# Designing a minibinder against a NEAT domain-containing protein

The target is a NEAT domain-containing protein from Bacillota.

Target sequence: MSKFKRFLAVFLAAAMTLSGASYADDAVPAETAETGTDAVAPISNNYYNTPIARLTNKGNGKMSIYFSITAKYKMKKLGATSVNIYKNGKFYTYFFYSQSGWEDIMAYNTTSMSFTKSYTGSTGASYYVVVAAFAYNGSSEKSEQAITNTINT

Starting binder sequence: DKEIFELMKKMEELVEEAKKESKEDAKEVLKILKKIKKKVKSEEVRNAIRSNIDNIENYLKKQ

Backbone model:
Amino acid sequence: MSKFKRFLAVFLAAAMTLSGASYADDAVPAETAETGTDAVAPISNNYYNTPIARLTNKGNGKMSIYFSITAKYKMKKLGATSVNIYKNGKFYTYFFYSQSGWEDIMAYNTTSMSFTKSYTGSTGASYYVVVAAFAYNGSSEKSEQAITNTINT
Amino acid sequence: DKEIFELMKKMEELVEEAKKESKEDAKEVLKILKKIKKKVKSEEVRNAIRSNIDNIENYLKKQ
């Protein structure tokens, strides 16, 4: 657990510095960050049905990013926290719902939402998109990756 | 903005490297990311950490 632990510690320290975290020494993790899914229940997700994410090639490097999610009940927040662009198999860039022009990837007080966003990439590359699906019911949250098909521009 | 992009890129690289090394290394990175997420106040940094947590959890679910 060698050099990998050392690199991890340095990068995570940088993340805490960037965020302005005030507590560095928590002796015990406050919680093991359980998903909230009970082992007894056969239901793997009590928040939403499987999200749908799809990428459509529009030509000339342009693409359309579709996402849809249907909650099992009304959510305070429902949608995507981020849209993450992968170019040629590598993380390339991202967009958060807090960014100008991307607020519409999150919806509020609803049982369903969908969006379609445009992105212009390079021609002659492969792209796929990872949508960070998210639901918050007012007390607990659930998230997962919704991964699109790959297109070749 | 640049600093958050670089943080996301480095976290993604570490996550992918841990997954290549072992399931145990991926689990260790997951544990640390969850601990740090609880202490981070910035919504953007929290979202970046959440994205990487989801990546690792998806990988572990497929194992």

All structures and binding outcomes here are computed predictions, and none comes from an assay.

## 1. Isoleucine 36 to valine

Ile36, in the binder's second helix, rests against target Leu12. With valine in its place, the binder is predicted to match the running best, still the starting design. Val36 reaches the same leucine, so the lost methyl group seems dispensable in this pose. The mutation is not kept.

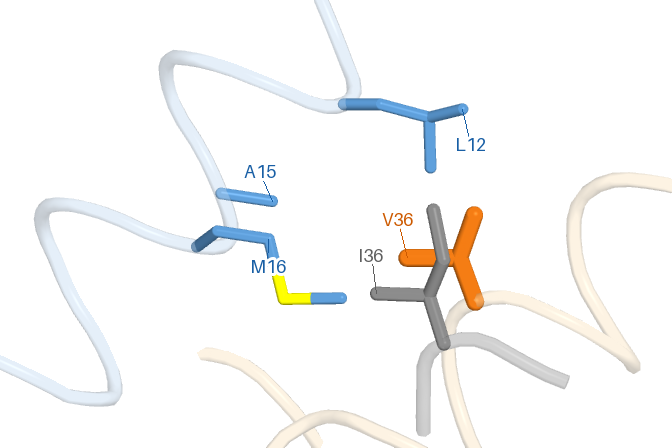
Isoleucine 36 to valine near target Leu12, Ala15 and Met16, with the old side chain gray, the new one orange and target residues blue. Each close-up shows one of several predicted models, with close polar atoms joined by dashes; a bond that most other predictions lack is treated as absent in the text.

## 2. Valine 29 to leucine

Val29, also in the second helix, touches target Phe4. The predicted consequence of leucine here is preserved binding. The pose shifts, but Leu29 still meets Phe4, suggesting that either aliphatic side chain can serve this ring. Valine stays.

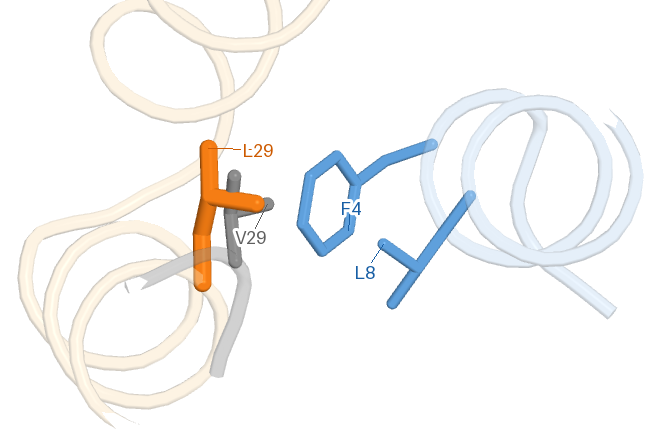
Valine 29 to leucine, with target Phe4 and Leu8.

## 3. Glutamate 12 to tyrosine and aspartate 25 to glutamine

Glu12, in the binder's first helix, lies against target Phe91, and Asp25, in the second, against target Phe4. Modeling suggests that the double mutant gains a great deal of affinity.

In a shifted pose, Tyr12 hydrogen-bonds to target Asn84 and also contacts Tyr86 and Phe91, while Gln25 stays on Phe4. Tyrosine plausibly suits this mixed polar and aromatic surface, but both mutations remove a charge beside a ring, and their effects cannot be separated. This variant becomes the running best.

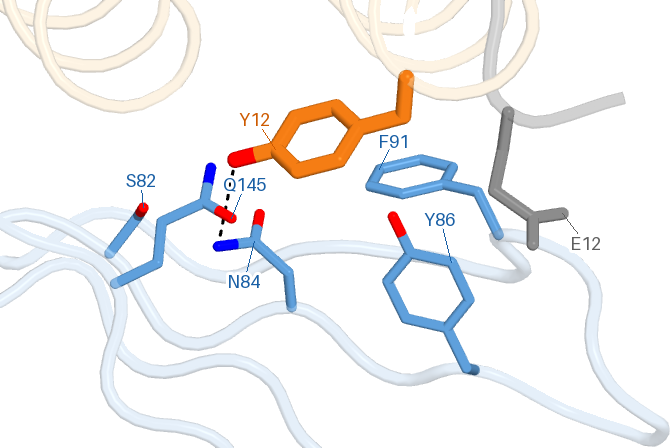
Glutamate 12 to tyrosine, with target Asn84, Tyr86 and Phe91.

## 4. Leucine 14 to isoleucine and glutamine 25 to valine

Binder Leu14 nestles among Phe4, Phe7, Leu8 and Phe11 of a target helix, and Gln25 borders the same Phe4. Engineered into the running best, these mutations are predicted to preserve binding.

The pose moves, leaving Ile14 with only Phe11, while Val25 keeps Phe4. A new contact between binder Arg50 and target Phe134 may offset some of the loss. Neither mutation is kept.

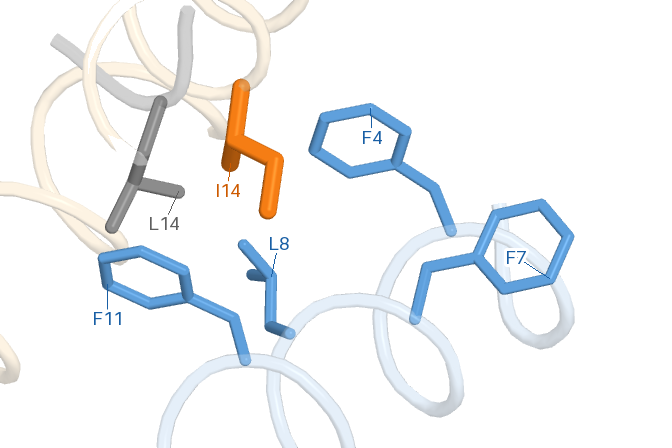
Leucine 14 to isoleucine, with target Phe4, Phe7, Leu8 and Phe11.

## 5. Asparagine 55 to arginine

Asn55, in the binder's third helix, hydrogen-bonds to target Gln145. Arginine likely makes this a far looser binder than the running best. Arg55 still touches Gln145 but loses the hydrogen bond, so a short amide probably fits this partner better than a long, charged chain. Asparagine stays.

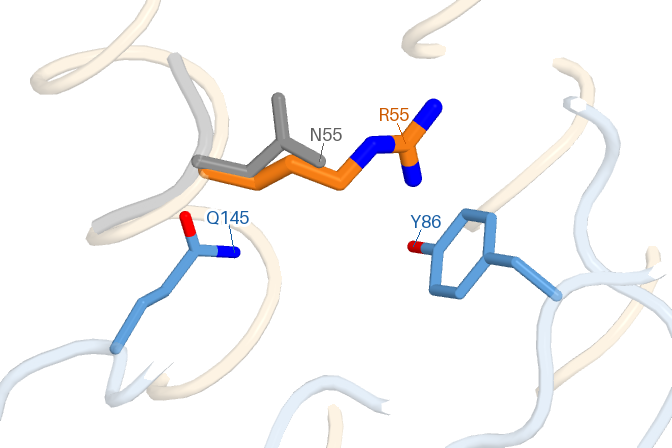
Asparagine 55 to arginine near target Tyr86 and Gln145, with the old binder laid onto the new pose.

## 6. Alanine 18 to arginine and lysine 35 to asparagine

Binder Ala18 sits against target Phe4, whereas Lys35 has no consistent target partner. With both mutations in place, the binder is predicted to fall far short of the running best.

No reliable pose emerges, so there are no new contacts to interpret. Arginine might crowd Phe4, or asparagine might weaken the binder's second helix. Both are dropped.

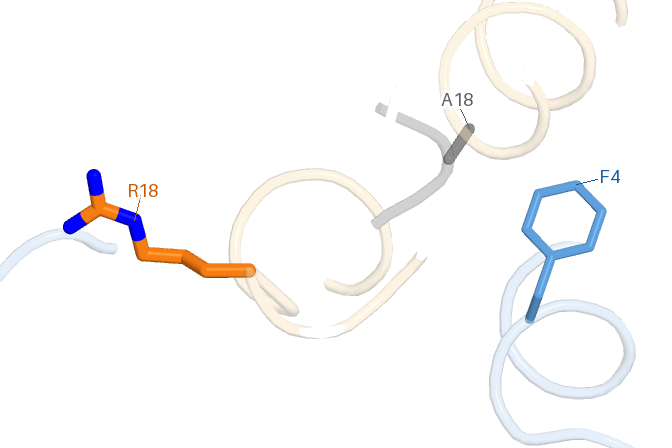
Alanine 18 to arginine near target Phe4, with the variant laid onto the earlier design's pose.

## 7. Glutamate 21 to isoleucine and glutamate 44 to proline

Binder Glu21 touches target Phe4. Glu44, early in the third helix, lies against target Phe96 and hydrogen-bonds to Ser98. The computed consequence of the pair is greatly weakened binding.

Ile21 adds contact with target Met1, but Pro44 retains only Phe96. Proline cannot replace the side-chain hydrogen bond and constrains the backbone, making it a plausible cause, though it is not tested alone. The pair is discarded.

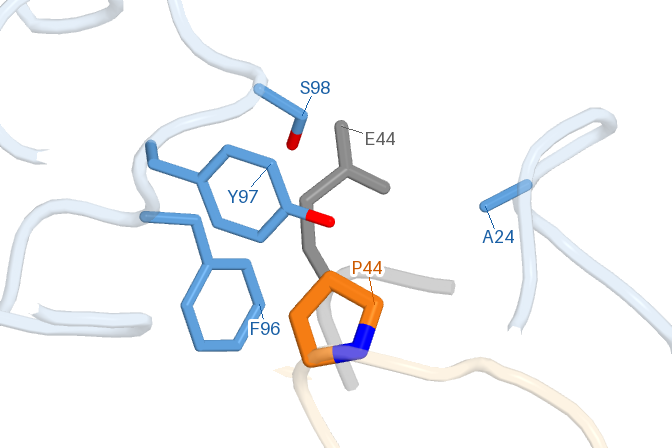
Glutamate 44 to proline, with target Phe96, Tyr97 and Ser98.

## 8. Tyrosine 12 to phenylalanine and alanine 18 to serine

Binder Tyr12 hydrogen-bonds to target Asn84 alongside Tyr86 and Phe91, and Ala18 touches target Phe4. Modeling suggests that this variant loses much of its affinity.

The complex cannot be placed with confidence. Phenylalanine lacks tyrosine's hydrogen-bonding hydroxyl, while serine introduces one beside a nonpolar ring, and either change could be responsible. The running best stands.

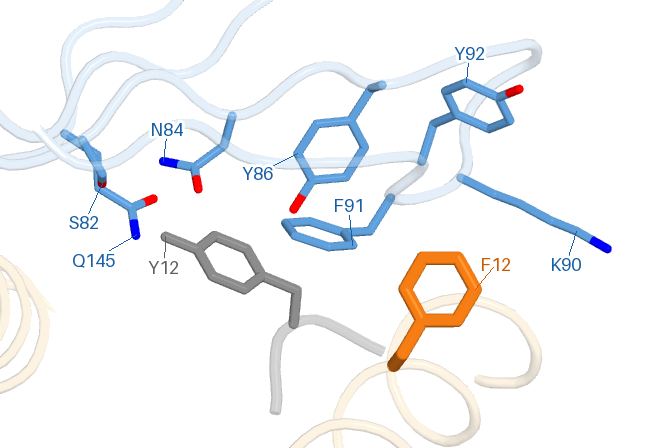
Tyrosine 12 to phenylalanine near target Asn84, Tyr86 and Phe91, with the variant laid onto the earlier design's pose.

## 9. Isoleucine 36 to valine

In the current pose, binder Ile36 faces target Phe11 and Ala15. Engineered into this running best, valine is predicted to tighten binding greatly.

Val36 keeps both partners as the pose shifts, and binder Ile32 now reaches target Phe11 too. The smaller side chain may let the helices settle together more favorably. The same mutation was neutral in variant 1, facing Leu12, so its value appears to depend on context. This is the new running best.

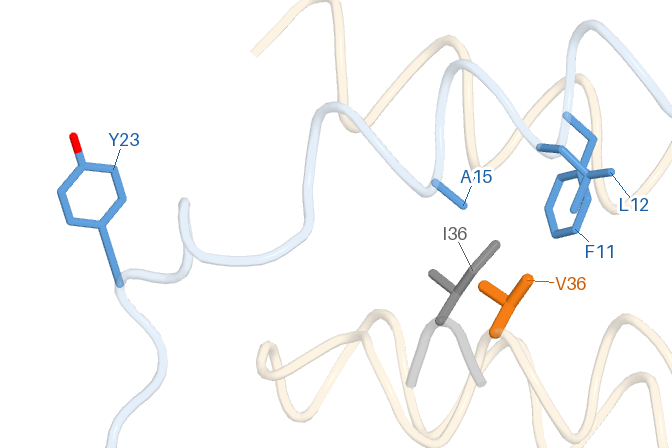
Isoleucine 36 to valine, with target Phe11, Leu12, Ala15 and Tyr23.

## 10. Asparagine 55 to arginine

Binder Asn55 still hydrogen-bonds to target Gln145. Arginine likely makes the binder much looser than the running best. As in variant 5, the contact survives without the hydrogen bond, and this time the pose shifts too. The repeated result supports a preference for the amide, which is retained.

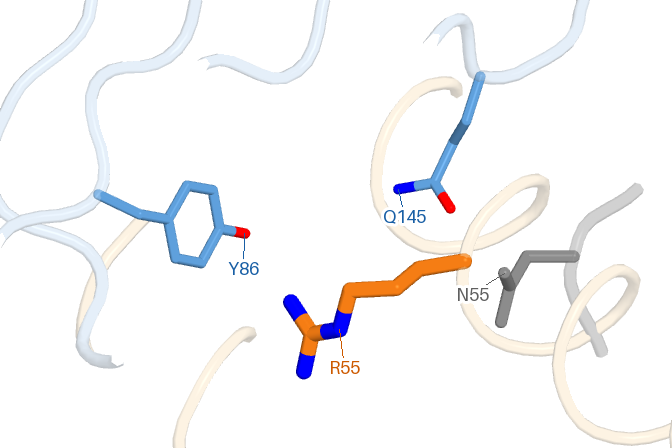
Asparagine 55 to arginine, with target Tyr86 and Gln145.

## 11. Lysine 10 to alanine

Lys10, in the binder's first helix, lies along target Val10 and Phe11. With alanine in place, the binder is predicted to underperform the running best by a wide margin.

Ala10 has no steady contact, and in the shifted pose binder Ile4 loses target Tyr94 and Phe96. Lysine's hydrocarbon stem may supply packing that a methyl group cannot replace in this background. The variant is set aside.

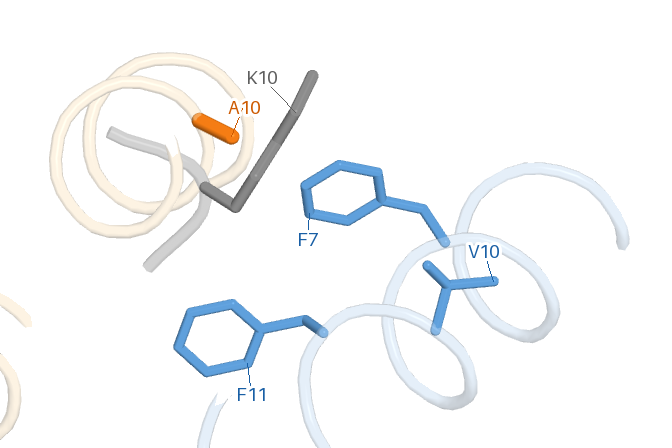
Lysine 10 to alanine, with target Phe7, Val10 and Phe11.

## 12. Lysine 10 to alanine and glutamate 28 to isoleucine

Binder Lys10 contacts target Val10 and Phe11, while Glu28 only grazes target Phe4 and Leu8. The predicted consequence of mutating both is weakened binding, though less severely than with Ala10 alone.

The pose shifts, Ala10 reaches both of lysine's partners, and Ile28 meets target Phe4 and Pro29. Added nonpolar contact may partly compensate for the lost lysine. The pair is not adopted.

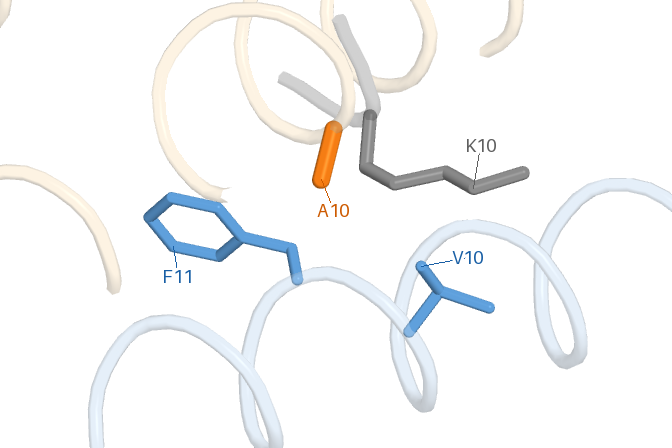
Lysine 10 to alanine, with target Val10 and Phe11.

## 13. Leucine 7 to phenylalanine and lysine 10 to alanine

Binder Leu7 lies across target Phe11, Ala14, Ala15 and Leu18, one turn from Lys10 and its contacts with target Val10 and Phe11. Modeling suggests that the double mutant gains affinity.

Both new residues keep these partners in an adjusted pose. Comparison with variant 11 shows that phenylalanine makes the difference when alanine occupies position 10. Its broad ring probably fills the space over the target's small alanines better, although phenylalanine with Lys10 remains untested. Both mutations enter the running best.

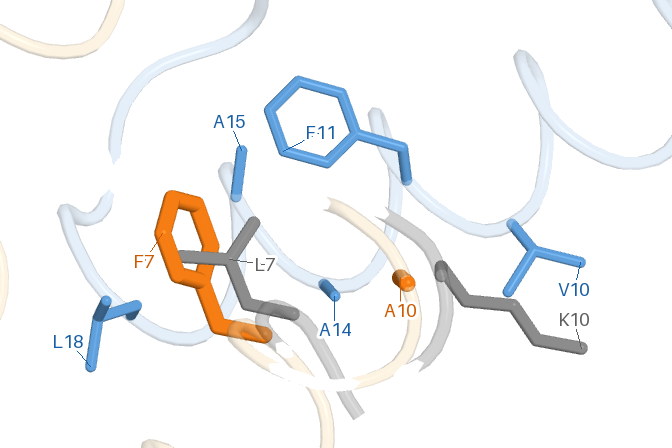
Leucine 7 to phenylalanine and lysine 10 to alanine, with target Val10, Phe11, Ala14, Ala15 and Leu18.

## 14. Phenylalanine 5 to glutamine and phenylalanine 7 to leucine

Binder Phe5 contacts target Phe91, Tyr92 and Tyr94, and binder Phe7 covers target Phe11, Ala14, Ala15 and Leu18. Engineered into the running best, these mutations are predicted to loosen binding sharply.

Gln5 hydrogen-bonds to the Tyr92 backbone and touches Tyr94 but loses Phe91, while Leu7 keeps the ring's partners. Leu7 with Ala10 already fared poorly in variant 11, so glutamine need not be the cause. Both phenylalanines stay.

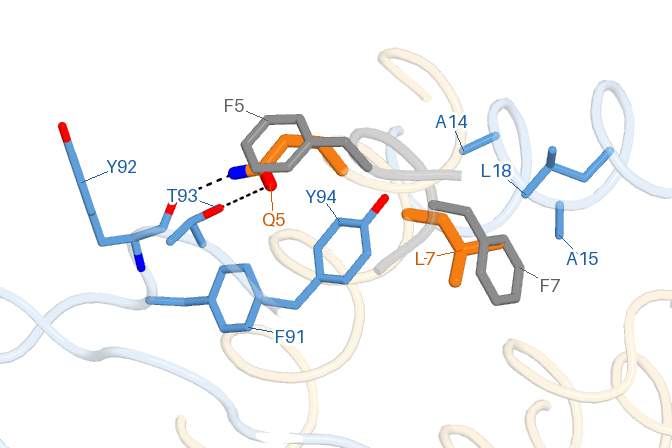
Phenylalanine 7 to leucine and phenylalanine 5 to glutamine, with target Ala14, Ala15, Leu18, Phe91, Tyr92 and Tyr94.

## 15. Leucine 14 to tyrosine and leucine 33 to tryptophan

Binder Leu14 sits among target Phe4, Phe7, Leu8 and Phe11, and Leu33 also touches Phe11. The two aromatic replacements likely make a far looser binder.

Tyr14 hydrogen-bonds to the Phe4 backbone but loses Phe11, and Trp33 adds Leu8. The pose shifts, and binder Ile4 loses target Tyr94 and Phe96, suggesting that the combined bulk disturbs the fit elsewhere. The leucines remain.

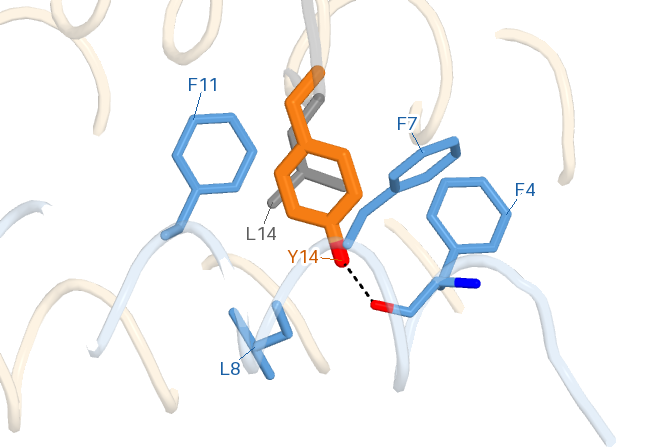
Leucine 14 to tyrosine near target Phe4, Phe7, Leu8 and Phe11, with the old binder laid onto the new pose.

## 16. Glutamate 28 to isoleucine

Binder Glu28 now rests against target Phe4. With isoleucine in place, the binder is predicted to match the running best. Ile28 touches the same ring without adding partners, so any compensation it offered in variant 12 seems specific to that background. Glutamate stays.

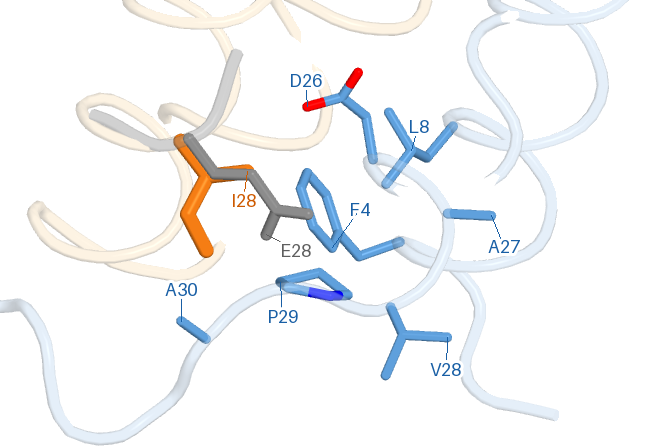
Glutamate 28 to isoleucine, with target Phe4, Leu8 and Pro29.

## 17. Isoleucine 4 to methionine and tyrosine 12 to glutamate

Binder Ile4 contacts target Tyr94 and Phe96, while Tyr12 engages target Asn84, Tyr86 and Phe91. The computed consequence of the pair is weakened binding.

In a shifted pose, Met4 additionally reaches target Leu18. Glu12 hydrogen-bonds to Tyr86 and keeps Phe91 but loses Asn84. This fits a preference for tyrosine, though methionine may contribute to the loss. Neither is kept.

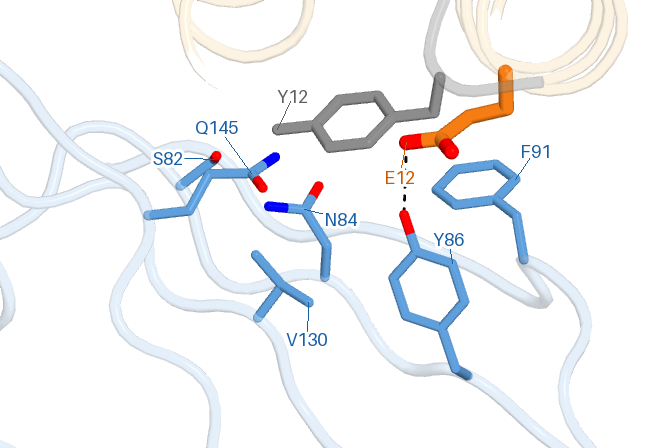
Tyrosine 12 to glutamate, with target Asn84, Tyr86 and Phe91.

## 18. Glutamate 13 to aspartate and asparagine 52 to glutamine

Binder Glu13 touches target Phe7, and Asn52 hydrogen-bonds to target Gln145. Modeling suggests that this variant loses affinity.

Asp13 keeps its partner, but Gln52 merely brushes target Tyr86 and Gln145. The longer amide may miss the hydrogen-bond geometry, and aspartate is also less favorable in a helix. The running best is unchanged.

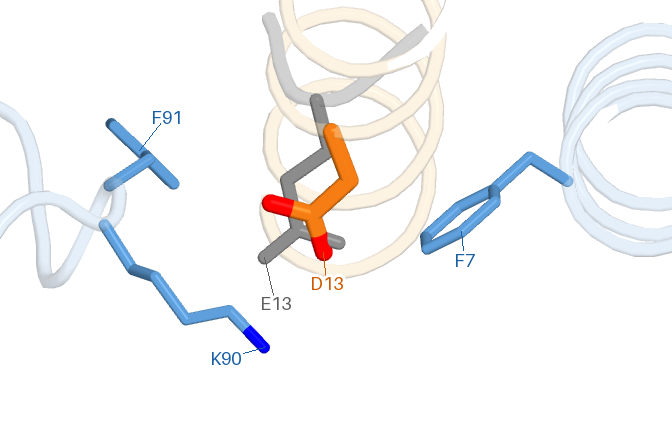
Glutamate 13 to aspartate, with target Phe7, Lys90 and Phe91.

## What the predictions favor

The best design is variant 13, which carries Phe7, Ala10, Tyr12, Gln25 and Val36. Its modeled interface is confident, and it is predicted to bind far better than the starting design.

Final binder sequence: DKEIFEFMKAMYELVEEAKKESKEQAKEVLKILKKVKKKVKSEEVRNAIRSNIDNIENYLKKQ

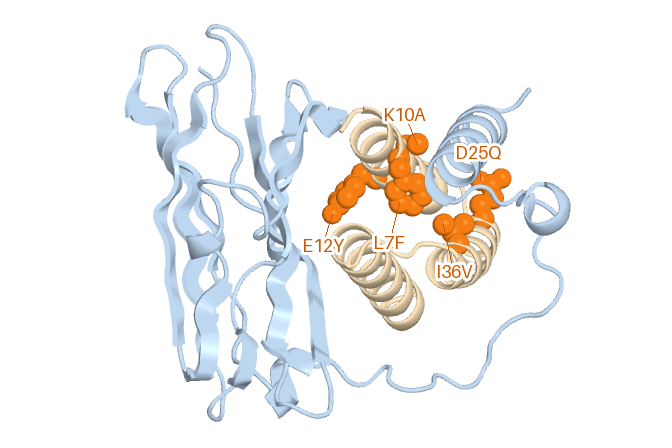
The final complex, with the target pale blue, the binder pale orange and side chains that differ from the start as orange spheres.

Along the target's hydrophobic helix, from Phe4 to Leu18, the predictions favor nonpolar side chains of matched size: binder Phe7, Leu14, Ala18, Leu33 and the compact Val36. Ala10 is favored only alongside Phe7. Binder positions 25, 28 and 29, around target Phe4, appear more tolerant.

On the target's aromatic strands, binder Ile4, Phe5 and Met8 supply nonpolar contact across Phe91, Tyr94 and Phe96. Tyrosine appears preferred at binder position 12, where it combines ring contacts with a hydrogen bond to target Asn84, although it was never changed alone.

For the binder's third helix, the predictions favor preserving hydrogen bonds: Asn52 and Asn55 to target Gln145, and Glu44 to target Ser98.

The clearest things to avoid in the binder are arginine at 55 and alanine at 10 paired with leucine at 7. Proline at 44, larger or polar residues at 18, and bulky aromatics at 14 and 33 are also suspect, though that evidence comes only from double mutants.